# Shaping a nanobody against a bacterial molybdopterin oxidoreductase

The target sequence, from a bacterial molybdopterin oxidoreductase: MEREFVCIICPNGCRIRVEYEGTNIKNITGDECPKGKDYVKNEIINPLRVFTGSVLVEKGDFSLVSVKTPVPIPKEYLKKIGEMTRRIKVEAPIEIGQVIASNLLDNNIDLIATRKVNIINK

The starting binder, a nanobody: QLQLVESGGGLVQAGGSLRLSCTASGSTPPTGWFRQGPGKEREFVAYIGPRGGYSYYADSVKGRFTISRDNAKNTLYLQMNSLKSEDTAVYYCAALDSSIGIYKNVWGKGTRVTVSS

Folding the sequences together gives this model.
Amino acid sequence: MEREFVCIICPNGCRIRVEYEGTNIKNITGDECPKGKDYVKNEIINPLRVFTGSVLVEKGDFSLVSVKTPVPIPKEYLKKIGEMTRRIKVEAPIEIGQVIASNLLDNNIDLIATRKVNIINK
Amino acid sequence: QLQLVESGGGLVQAGGSLRLSCTASGSTPPTGWFRQGPGKEREFVAYIGPRGGYSYYADSVKGRFTISRDNAKNTLYLQMNSLKSEDTAVYYCAALDSSIGIYKNVWGKGTRVTVSS
Repeated sequence: MEREFVCIICPNGCRIRVEYEGTNIKNITGDECPKGKDYVKNEIINPLRVFTGSVLVEKGDFSLVSVKTPVPIPKEYLKKIGEMTRRIKVEAPIEIGQVIASNLLDNNIDLIATRKVNIINK
Repeated sequence: QLQLVESGGGLVQAGGSLRLSCTASGSTPPTGWFRQGPGKEREFVAYIGPRGGYSYYADSVKGRFTISRDNAKNTLYLQMNSLKSEDTAVYYCAALDSSIGIYKNVWGKGTRVTVSS
């Protein structure tokens, strides 16, 4: 499998071609510095992303709360985490930074709230 | 019933240090610290994963505060160094209770930290 990257690490913007199978890198060409090579290796071997999504809220002035992982997680977990968020319910009130779900997939993956949701009490 | 007890608050001079503790009853681990300053809303301070694998800090405390845990004692710690007057607040620990199929944050009663000029 072959993929081309534009390196974003420095202003040079090198076009780097990578030959690989799965996470097995066979060849890297076009890099002008070690940082460019490291960038493409990380994107192939262990891509990390911040998950963002929504979780159902009980007793809130809104029925959904936006959530994210506090740190980037392996990209391979994003779909599964997304499926889990559709099954999670959290009770208001909710503060920004509050943990909404903990240790998802038994892999030390948590979700924190990115907005406040007040109790609906009227 | 999950109960959280904070301790270690007090009066300290600016530039000083304090270490807060939070012990949870039962097996649910506490995971985070929040604070509420005079006339302010409660705000996030620090979080650590239940296994202690990583931590996450509010920008205002990065480099000065360190969160840690002792799972054998079901205890969460917050080491606060280089304290500033704006760190004056009641500090609360938090844990996630999921015992009834709906996730709910449980708060402690808080411990007061006062940082003098």

Residues are numbered sequentially along each chain, without an antibody numbering scheme.

Let's begin with the site. The target offered a strand, Ile88 to Glu91, against which the binder laid Ile102, Tyr103 and Lys104. Beside it, a target loop from Gly97 to Ala101 met binder Phe34, Phe44, Leu96 and Asn105. Further target loop residues, including Pro70, Val71, Asn108 and Asp110, faced binder Tyr47, Tyr54 and Tyr56.

Nobody measured binding here; every structure and outcome came from computational prediction. Each candidate was built on, and compared with, the best design so far, which I'll call the template.

## R51K and K104Y

Both substitutions replaced residues that formed salt bridges, binder Arg51 with target Asp106 and binder Lys104 with target Glu91. Owing to R51K and K104Y, the predicted complex weakened, and the template stayed. The candidate could not be placed reliably on the target, so there were no new contacts to read. Lysine has less reach than arginine and tyrosine lacks the charge, so either change could have mattered.

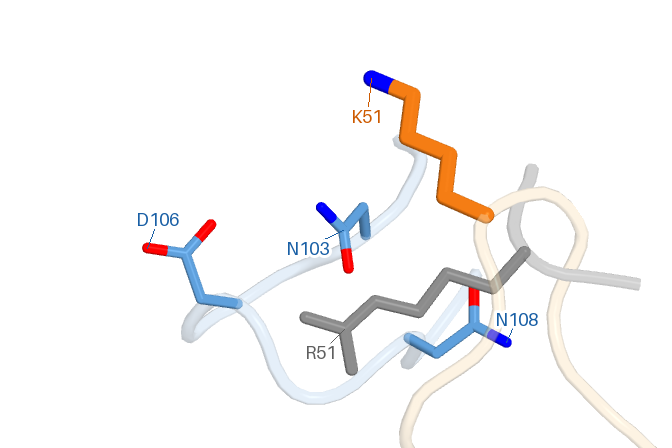
R51K, with the old side chain in gray, the new one in orange, and target Asn103, Asp106 and Asn108 in blue. Each close-up shows one of several predicted models, with close polar atoms joined by dashes; some don't hold up in repeat predictions, and the text doesn't count them.

## N105T

Binder Asn105 rested against target Gln98. When binding was modelled for N105T, the result was parity with the template, which was retained. Thr105 kept that contact and added a hydrogen bond to Gln98, while binder Pro50 settled against target Asp110. An added hydrogen bond may earn little when it merely replaces one to water.

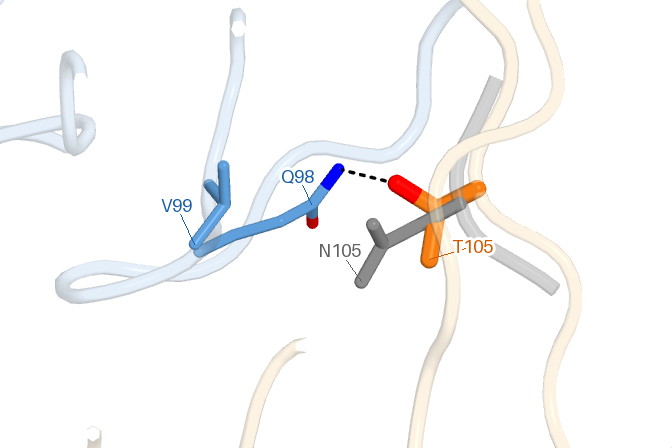
N105T beside target Gln98 and Val99.

## I102Y and N105P

Binder Ile102 lay along target Lys89, Val90 and Glu91, and binder Asn105 touched target Gln98. Once I102Y and N105P were introduced, the nanobody became a weaker binder in the prediction, and both were dropped. No dependable arrangement emerged. Proline restricts the backbone and might have distorted the binder's loop, though this pair alone could not assign blame.

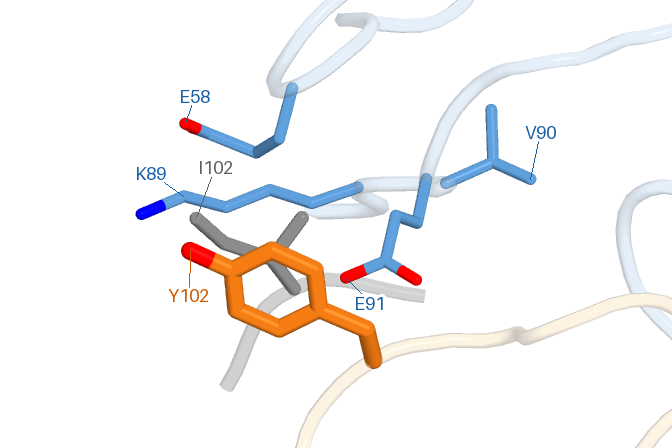
I102Y with target Glu58, Lys89, Val90 and Glu91.

## G49A and G53T

These binder glycines only brushed the target, Gly49 at Asn108 and Asp110, and Gly53 at Asn108. The variant with G49A and G53T was predicted to bind about as well as the template and was not adopted. Ala49 remained at the margin, while Thr53 leaned on target Asn108 and hydrogen-bonded to it. Again, an extra polar contact apparently brought little.

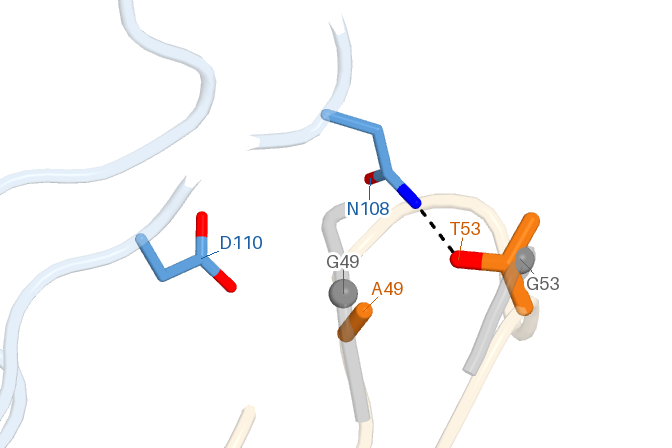
G49A and G53T near target Asn108 and Asp110.

## P50V

Binder Pro50 grazed target Ser102, Asn103, Asn108 and Asp110. Under P50V, the modelled interface became neither stronger nor weaker, so proline stayed. Valine also made only glancing contact. Elsewhere, the backbone of binder Gly52 hydrogen-bonded to target Asn108, and binder Asn105 to the backbone of target Val99, but binder Tyr56 left target Pro70. Perhaps these shifts cancelled out.

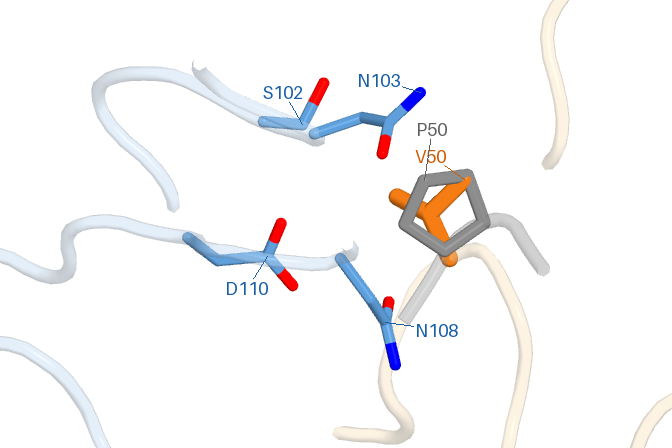
P50V with target Ser102, Asn103, Asn108 and Asp110.

## I102Y

Now we return to binder Ile102, on target Lys89, Val90 and Glu91. Under I102Y alone, predicted affinity held steady, and the template was unchanged. The ring kept target Lys89 and Glu91 and exchanged Val90 for Glu58, so there seemed to be room for it. That pointed to N105P, or the combination, as the trouble in the earlier pair.

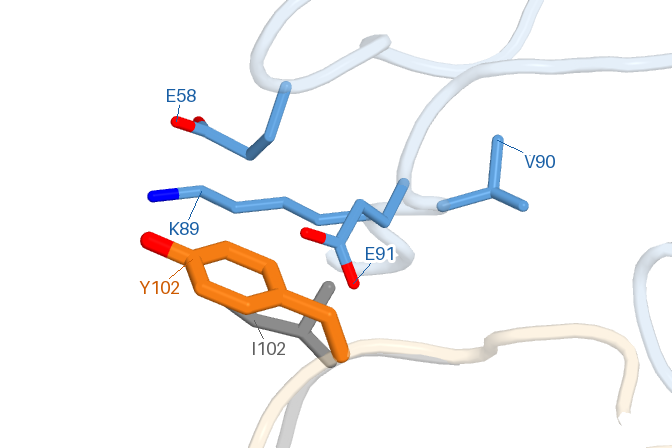
I102Y beside target Glu58 and Lys89 to Glu91.

## Y103R and K104Y

Binder Tyr103 nestled against target Ile88, Val90 and Ala101, and its backbone hydrogen-bonded to those of target Lys89 and Glu91. Binder Lys104 paired with the charge of that same Glu91. Owing to Y103R and K104Y, the computed complex weakened, and neither was kept. Its geometry was uncertain. Arginine would plausibly be a poor fit for that nonpolar patch, but K104Y could also have contributed.

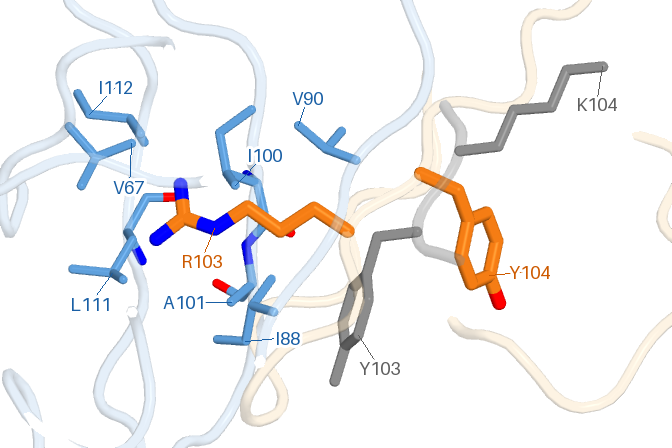
Y103R and K104Y laid onto the template's pose, with target residues including Ile88, Val90 and Ala101.

## Y47K and I102D

Binder Tyr47 covered target Val99 and Asp110, hydrogen-bonding to the latter, while binder Ile102 sat on the target strand. Binding was predicted for the candidate with Y47K and I102D, and the result was a loss relative to the template, which stood. No trustworthy contacts could be assigned. Both substitutions put charges where largely nonpolar side chains had been, and burying a charge may have been costly.

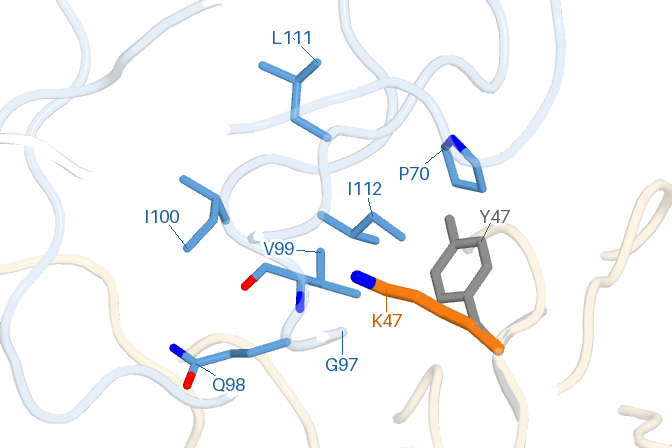
Y47K laid onto the template's pose, with target residues including Pro70, Val99 and Ile112.

## P50R and L96F

Binder Pro50 skimmed target Asn103 and its neighbors, and binder Leu96 pressed on target Val99, Ile100 and Ala101. With P50R and L96F in place, the nanobody was predicted to be neither tighter nor weaker, and the pair was set aside. Arg50 reached target Asn103, and Phe96 added target Ser102. However, binder Tyr103 lost its packing with target Val90 and Ala101, as did binder Lys104 with target Glu91. Added bulk may have eased the neighbors away.

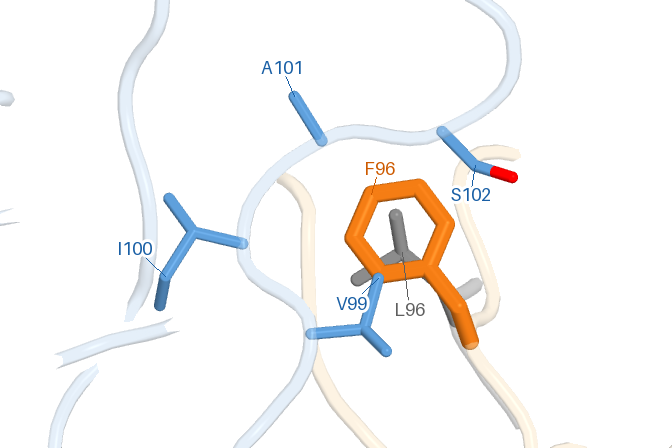
L96F against target Val99, Ile100, Ala101 and Ser102.

## K104H

Binder Lys104 lay against target Glu91 and formed a salt bridge with it. The K104H variant bound about as well in the prediction, and the template kept its lysine. Histidine scarcely reached Glu91, which suggested that this salt bridge was dispensable.

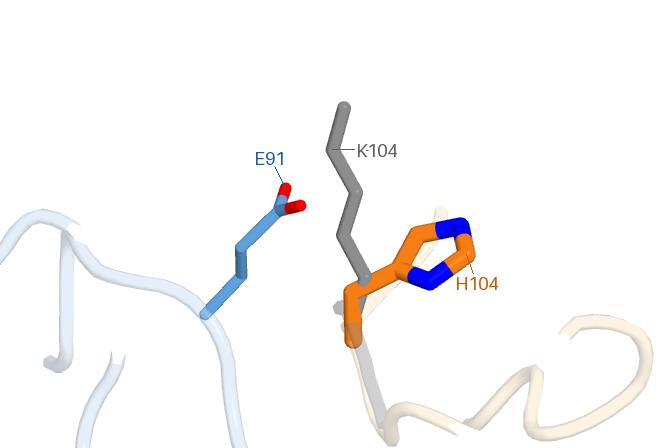
K104H next to target Glu91.

## L96Y and N105R

Both binder residues met the same target loop, Leu96 at Val99 to Ala101 and Asn105 at Gln98. Under L96Y and N105R, the predicted interface became weaker, and the candidate was discarded. It had no well-defined position on the target. Two larger side chains might have crowded the loop, but their effects could not be separated.

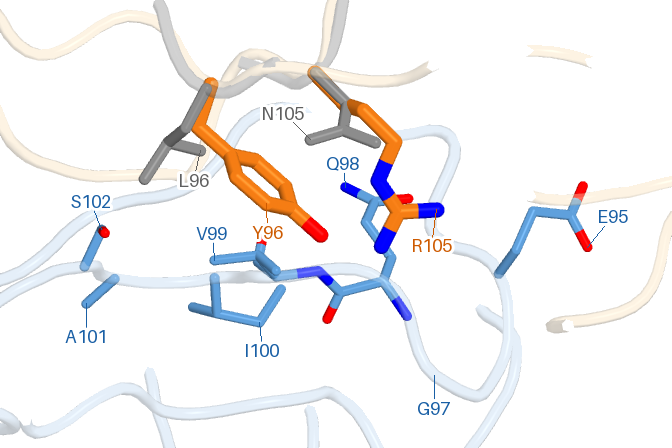
L96Y and N105R laid onto the template's pose, with target Glu95 and Gly97 to Ser102.

## P29V and K104Y

Binder Pro29 had no consistent contact with the target, whereas binder Lys104 bridged to target Glu91. Under P29V and K104Y, computed affinity went down, and the template remained. The new contacts were unresolved. Notice that every candidate containing K104Y had lost ground. Since histidine was tolerated, I would suspect tyrosine's bulk before the missing charge, although K104Y was never tried alone.

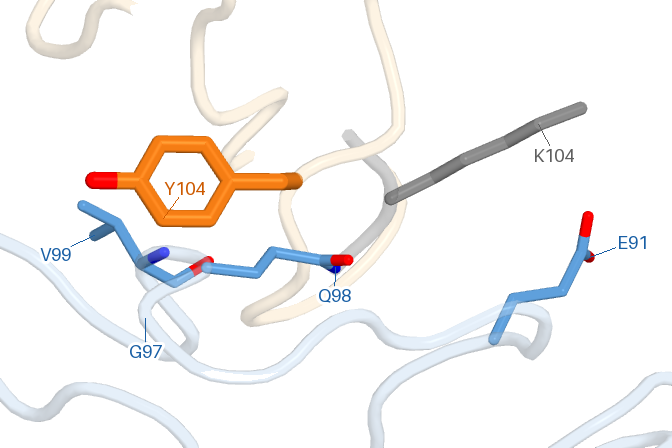
K104Y laid onto the template's pose, with target Glu91, Gly97, Gln98 and Val99.

## Y47M and I102N

Binder Tyr47 held target Val99 and Asp110, and binder Ile102 covered target Lys89 to Glu91. Owing to Y47M and I102N, the modelled complex weakened, so neither went forward. No reliable structure showed why. Methionine lacks tyrosine's ring and hydroxyl, and asparagine offers little nonpolar surface, so either could have cost something.

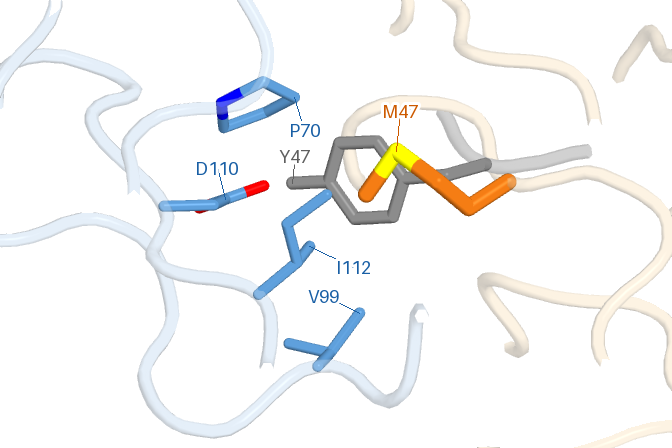
Y47M among target Pro70, Val99, Asp110 and Ile112.

## Y47P and K104V

Here binder Tyr47, hydrogen-bonded to target Asp110, changed together with binder Lys104, the partner of target Glu91. Modelling binding for Y47P with K104V gave a loss relative to the template, which was kept. The candidate's placement was unclear. Proline may have disturbed the nanobody's framework strand as well as removing the ring, though valine's share remained unknown.

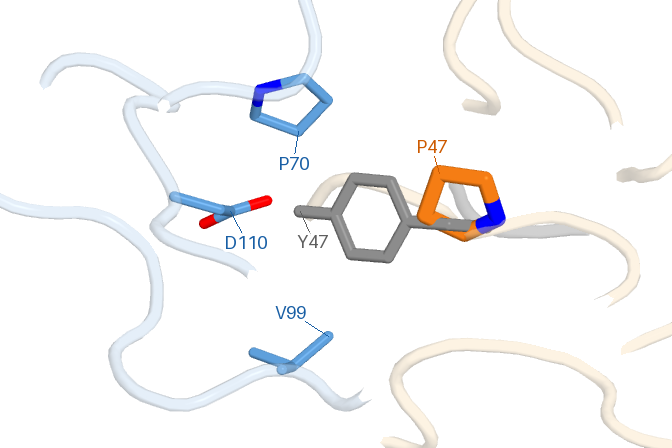
Y47P laid onto the template's pose, with target Pro70, Val99 and Asp110.

## I102K

Binder Ile102, you'll recall, touched target Lys89, Val90 and Glu91. Once I102K was introduced, the nanobody became a weaker predicted binder, and isoleucine stayed. There was no convincing bound arrangement to inspect. Given that tyrosine was tolerated, the position probably needed a broad nonpolar surface, and a positive charge may also have been repelled by target Lys89, despite the nearby glutamates.

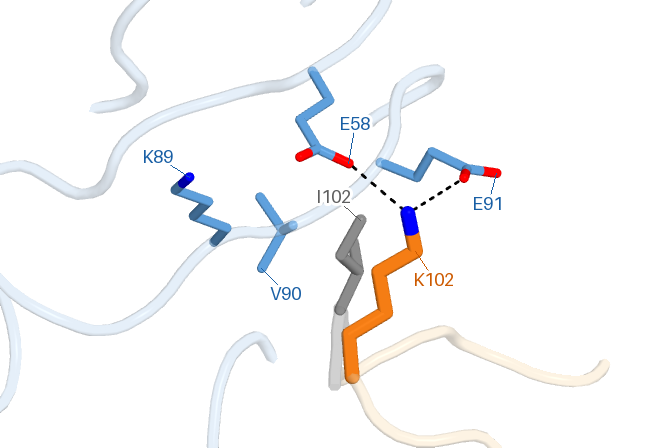
I102K with target Glu58, Lys89, Val90 and Glu91.

## Y56I

Binder Tyr56 rested on target Pro70 and Ile112. The Y56I variant was predicted to bind the target far better, and it became the template. Ile56 itself kept only target Pro70, but look at what happened nearby. Binder Pro50 closed onto target Asn108 and Asp110, and the backbone of binder Arg51 hydrogen-bonded to Asn108. The smaller hydrophobic side chain may have let that binder loop sit closer.

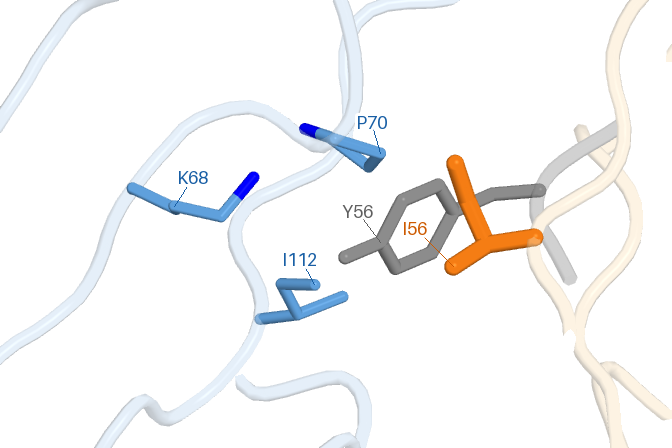
Y56I near target Lys68, Pro70 and Ile112.

## I102R

In the template now carrying Y56I, binder Ile102 still lay on target Lys89, Val90 and Glu91. Under I102R, the computed interface became far weaker, and the substitution was rejected. The binder could not be located with confidence. As with lysine, a long, positively charged side chain seemed ill suited to this spot on the strand.

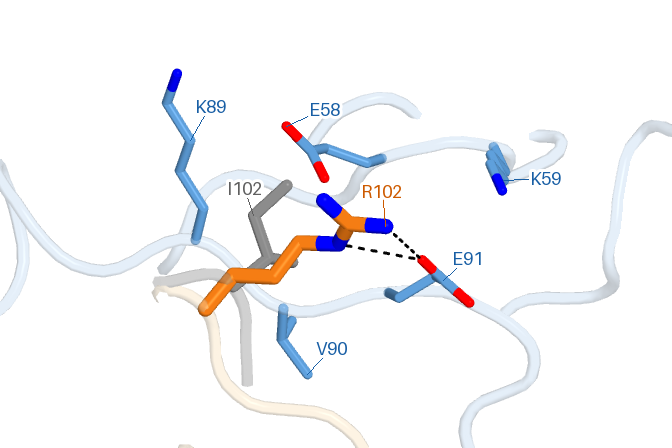
I102R with target Glu58, Lys59 and Lys89 to Glu91.

## Y54R and G101L

Binder Tyr54 touched target Pro70 and Val71 and hydrogen-bonded to the backbone of target Asn108. Binder Gly101 had no lasting target contact. Under Y54R and G101L, predicted affinity went up sharply, and both entered the template. Arg54 kept only target Val71, Leu101 just brushed target Lys89, and binder Ile56 gained target Val71. Meanwhile, binder Lys104 lost both its packing and its salt bridge with target Glu91. These contacts did not explain so large a gain, and neither substitution could be credited alone.

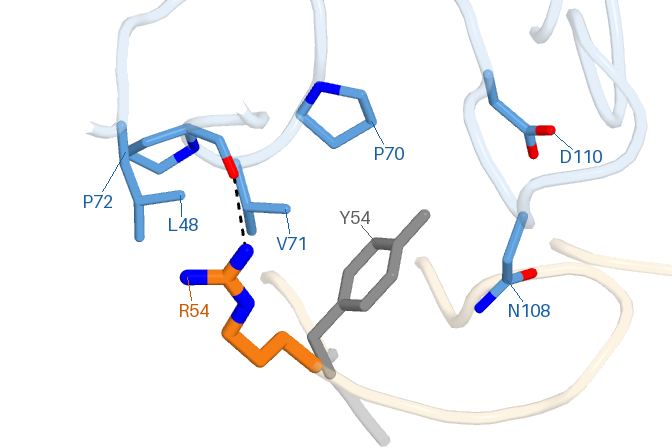
Y54R with target residues including Pro70, Val71, Pro72 and Asn108.

## Y56I, Y54R and G101L together

The best design carried these three substitutions. It was predicted to bind far better than the starting nanobody, with a confidently modelled interface.

Its sequence: QLQLVESGGGLVQAGGSLRLSCTASGSTPPTGWFRQGPGKEREFVAYIGPRGGRSIYADSVKGRFTISRDNAKNTLYLQMNSLKSEDTAVYYCAALDSSILIYKNVWGKGTRVTVSS

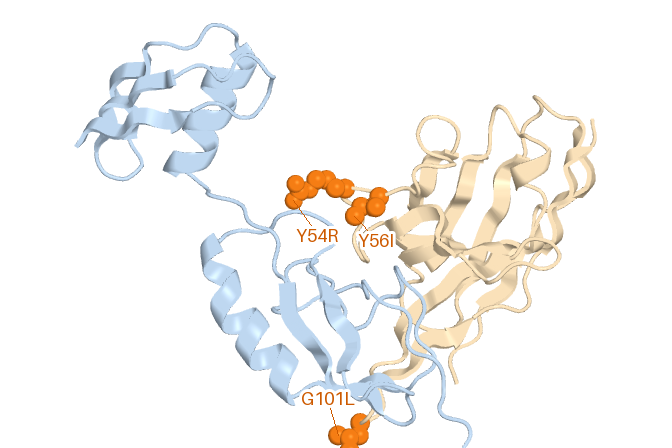
The whole final complex, with the target in pale blue, the binder in pale orange, and the Y54R, Y56I and G101L side chains as orange spheres.

So what did this target want? Along its strand from Ile88 to Glu91, the predictions favored backbone pairing and nonpolar cover, supplied by binder Tyr103 and by isoleucine at 102, where tyrosine was also tolerated. Across the target loop from Gly97 to Ala101, the best design kept hydrophobic Phe34, Phe44 and Leu96 and a small polar residue at 105. Binder Tyr47 offered a ring to target Val99 and a hydrogen bond to target Asp110, and binder Glu41, never varied, paired with target Lys116.

Near target Pro70 and Val71, the predictions favored a compact hydrophobic isoleucine at binder position 56, with binder residues 50 to 52 close against target Asn108. They also favored binder Arg54 and Leu101 as a pair, and did not require the salt bridge from binder Lys104.

The clearest thing they argued against was a positive charge at binder position 102. Replacing binder Tyr47 or Tyr103, or introducing K104Y or N105P, also looked risky, though only paired substitutions supported that. Finally, an extra hydrogen bond or a bulkier side chain was not enough by itself to improve predicted binding.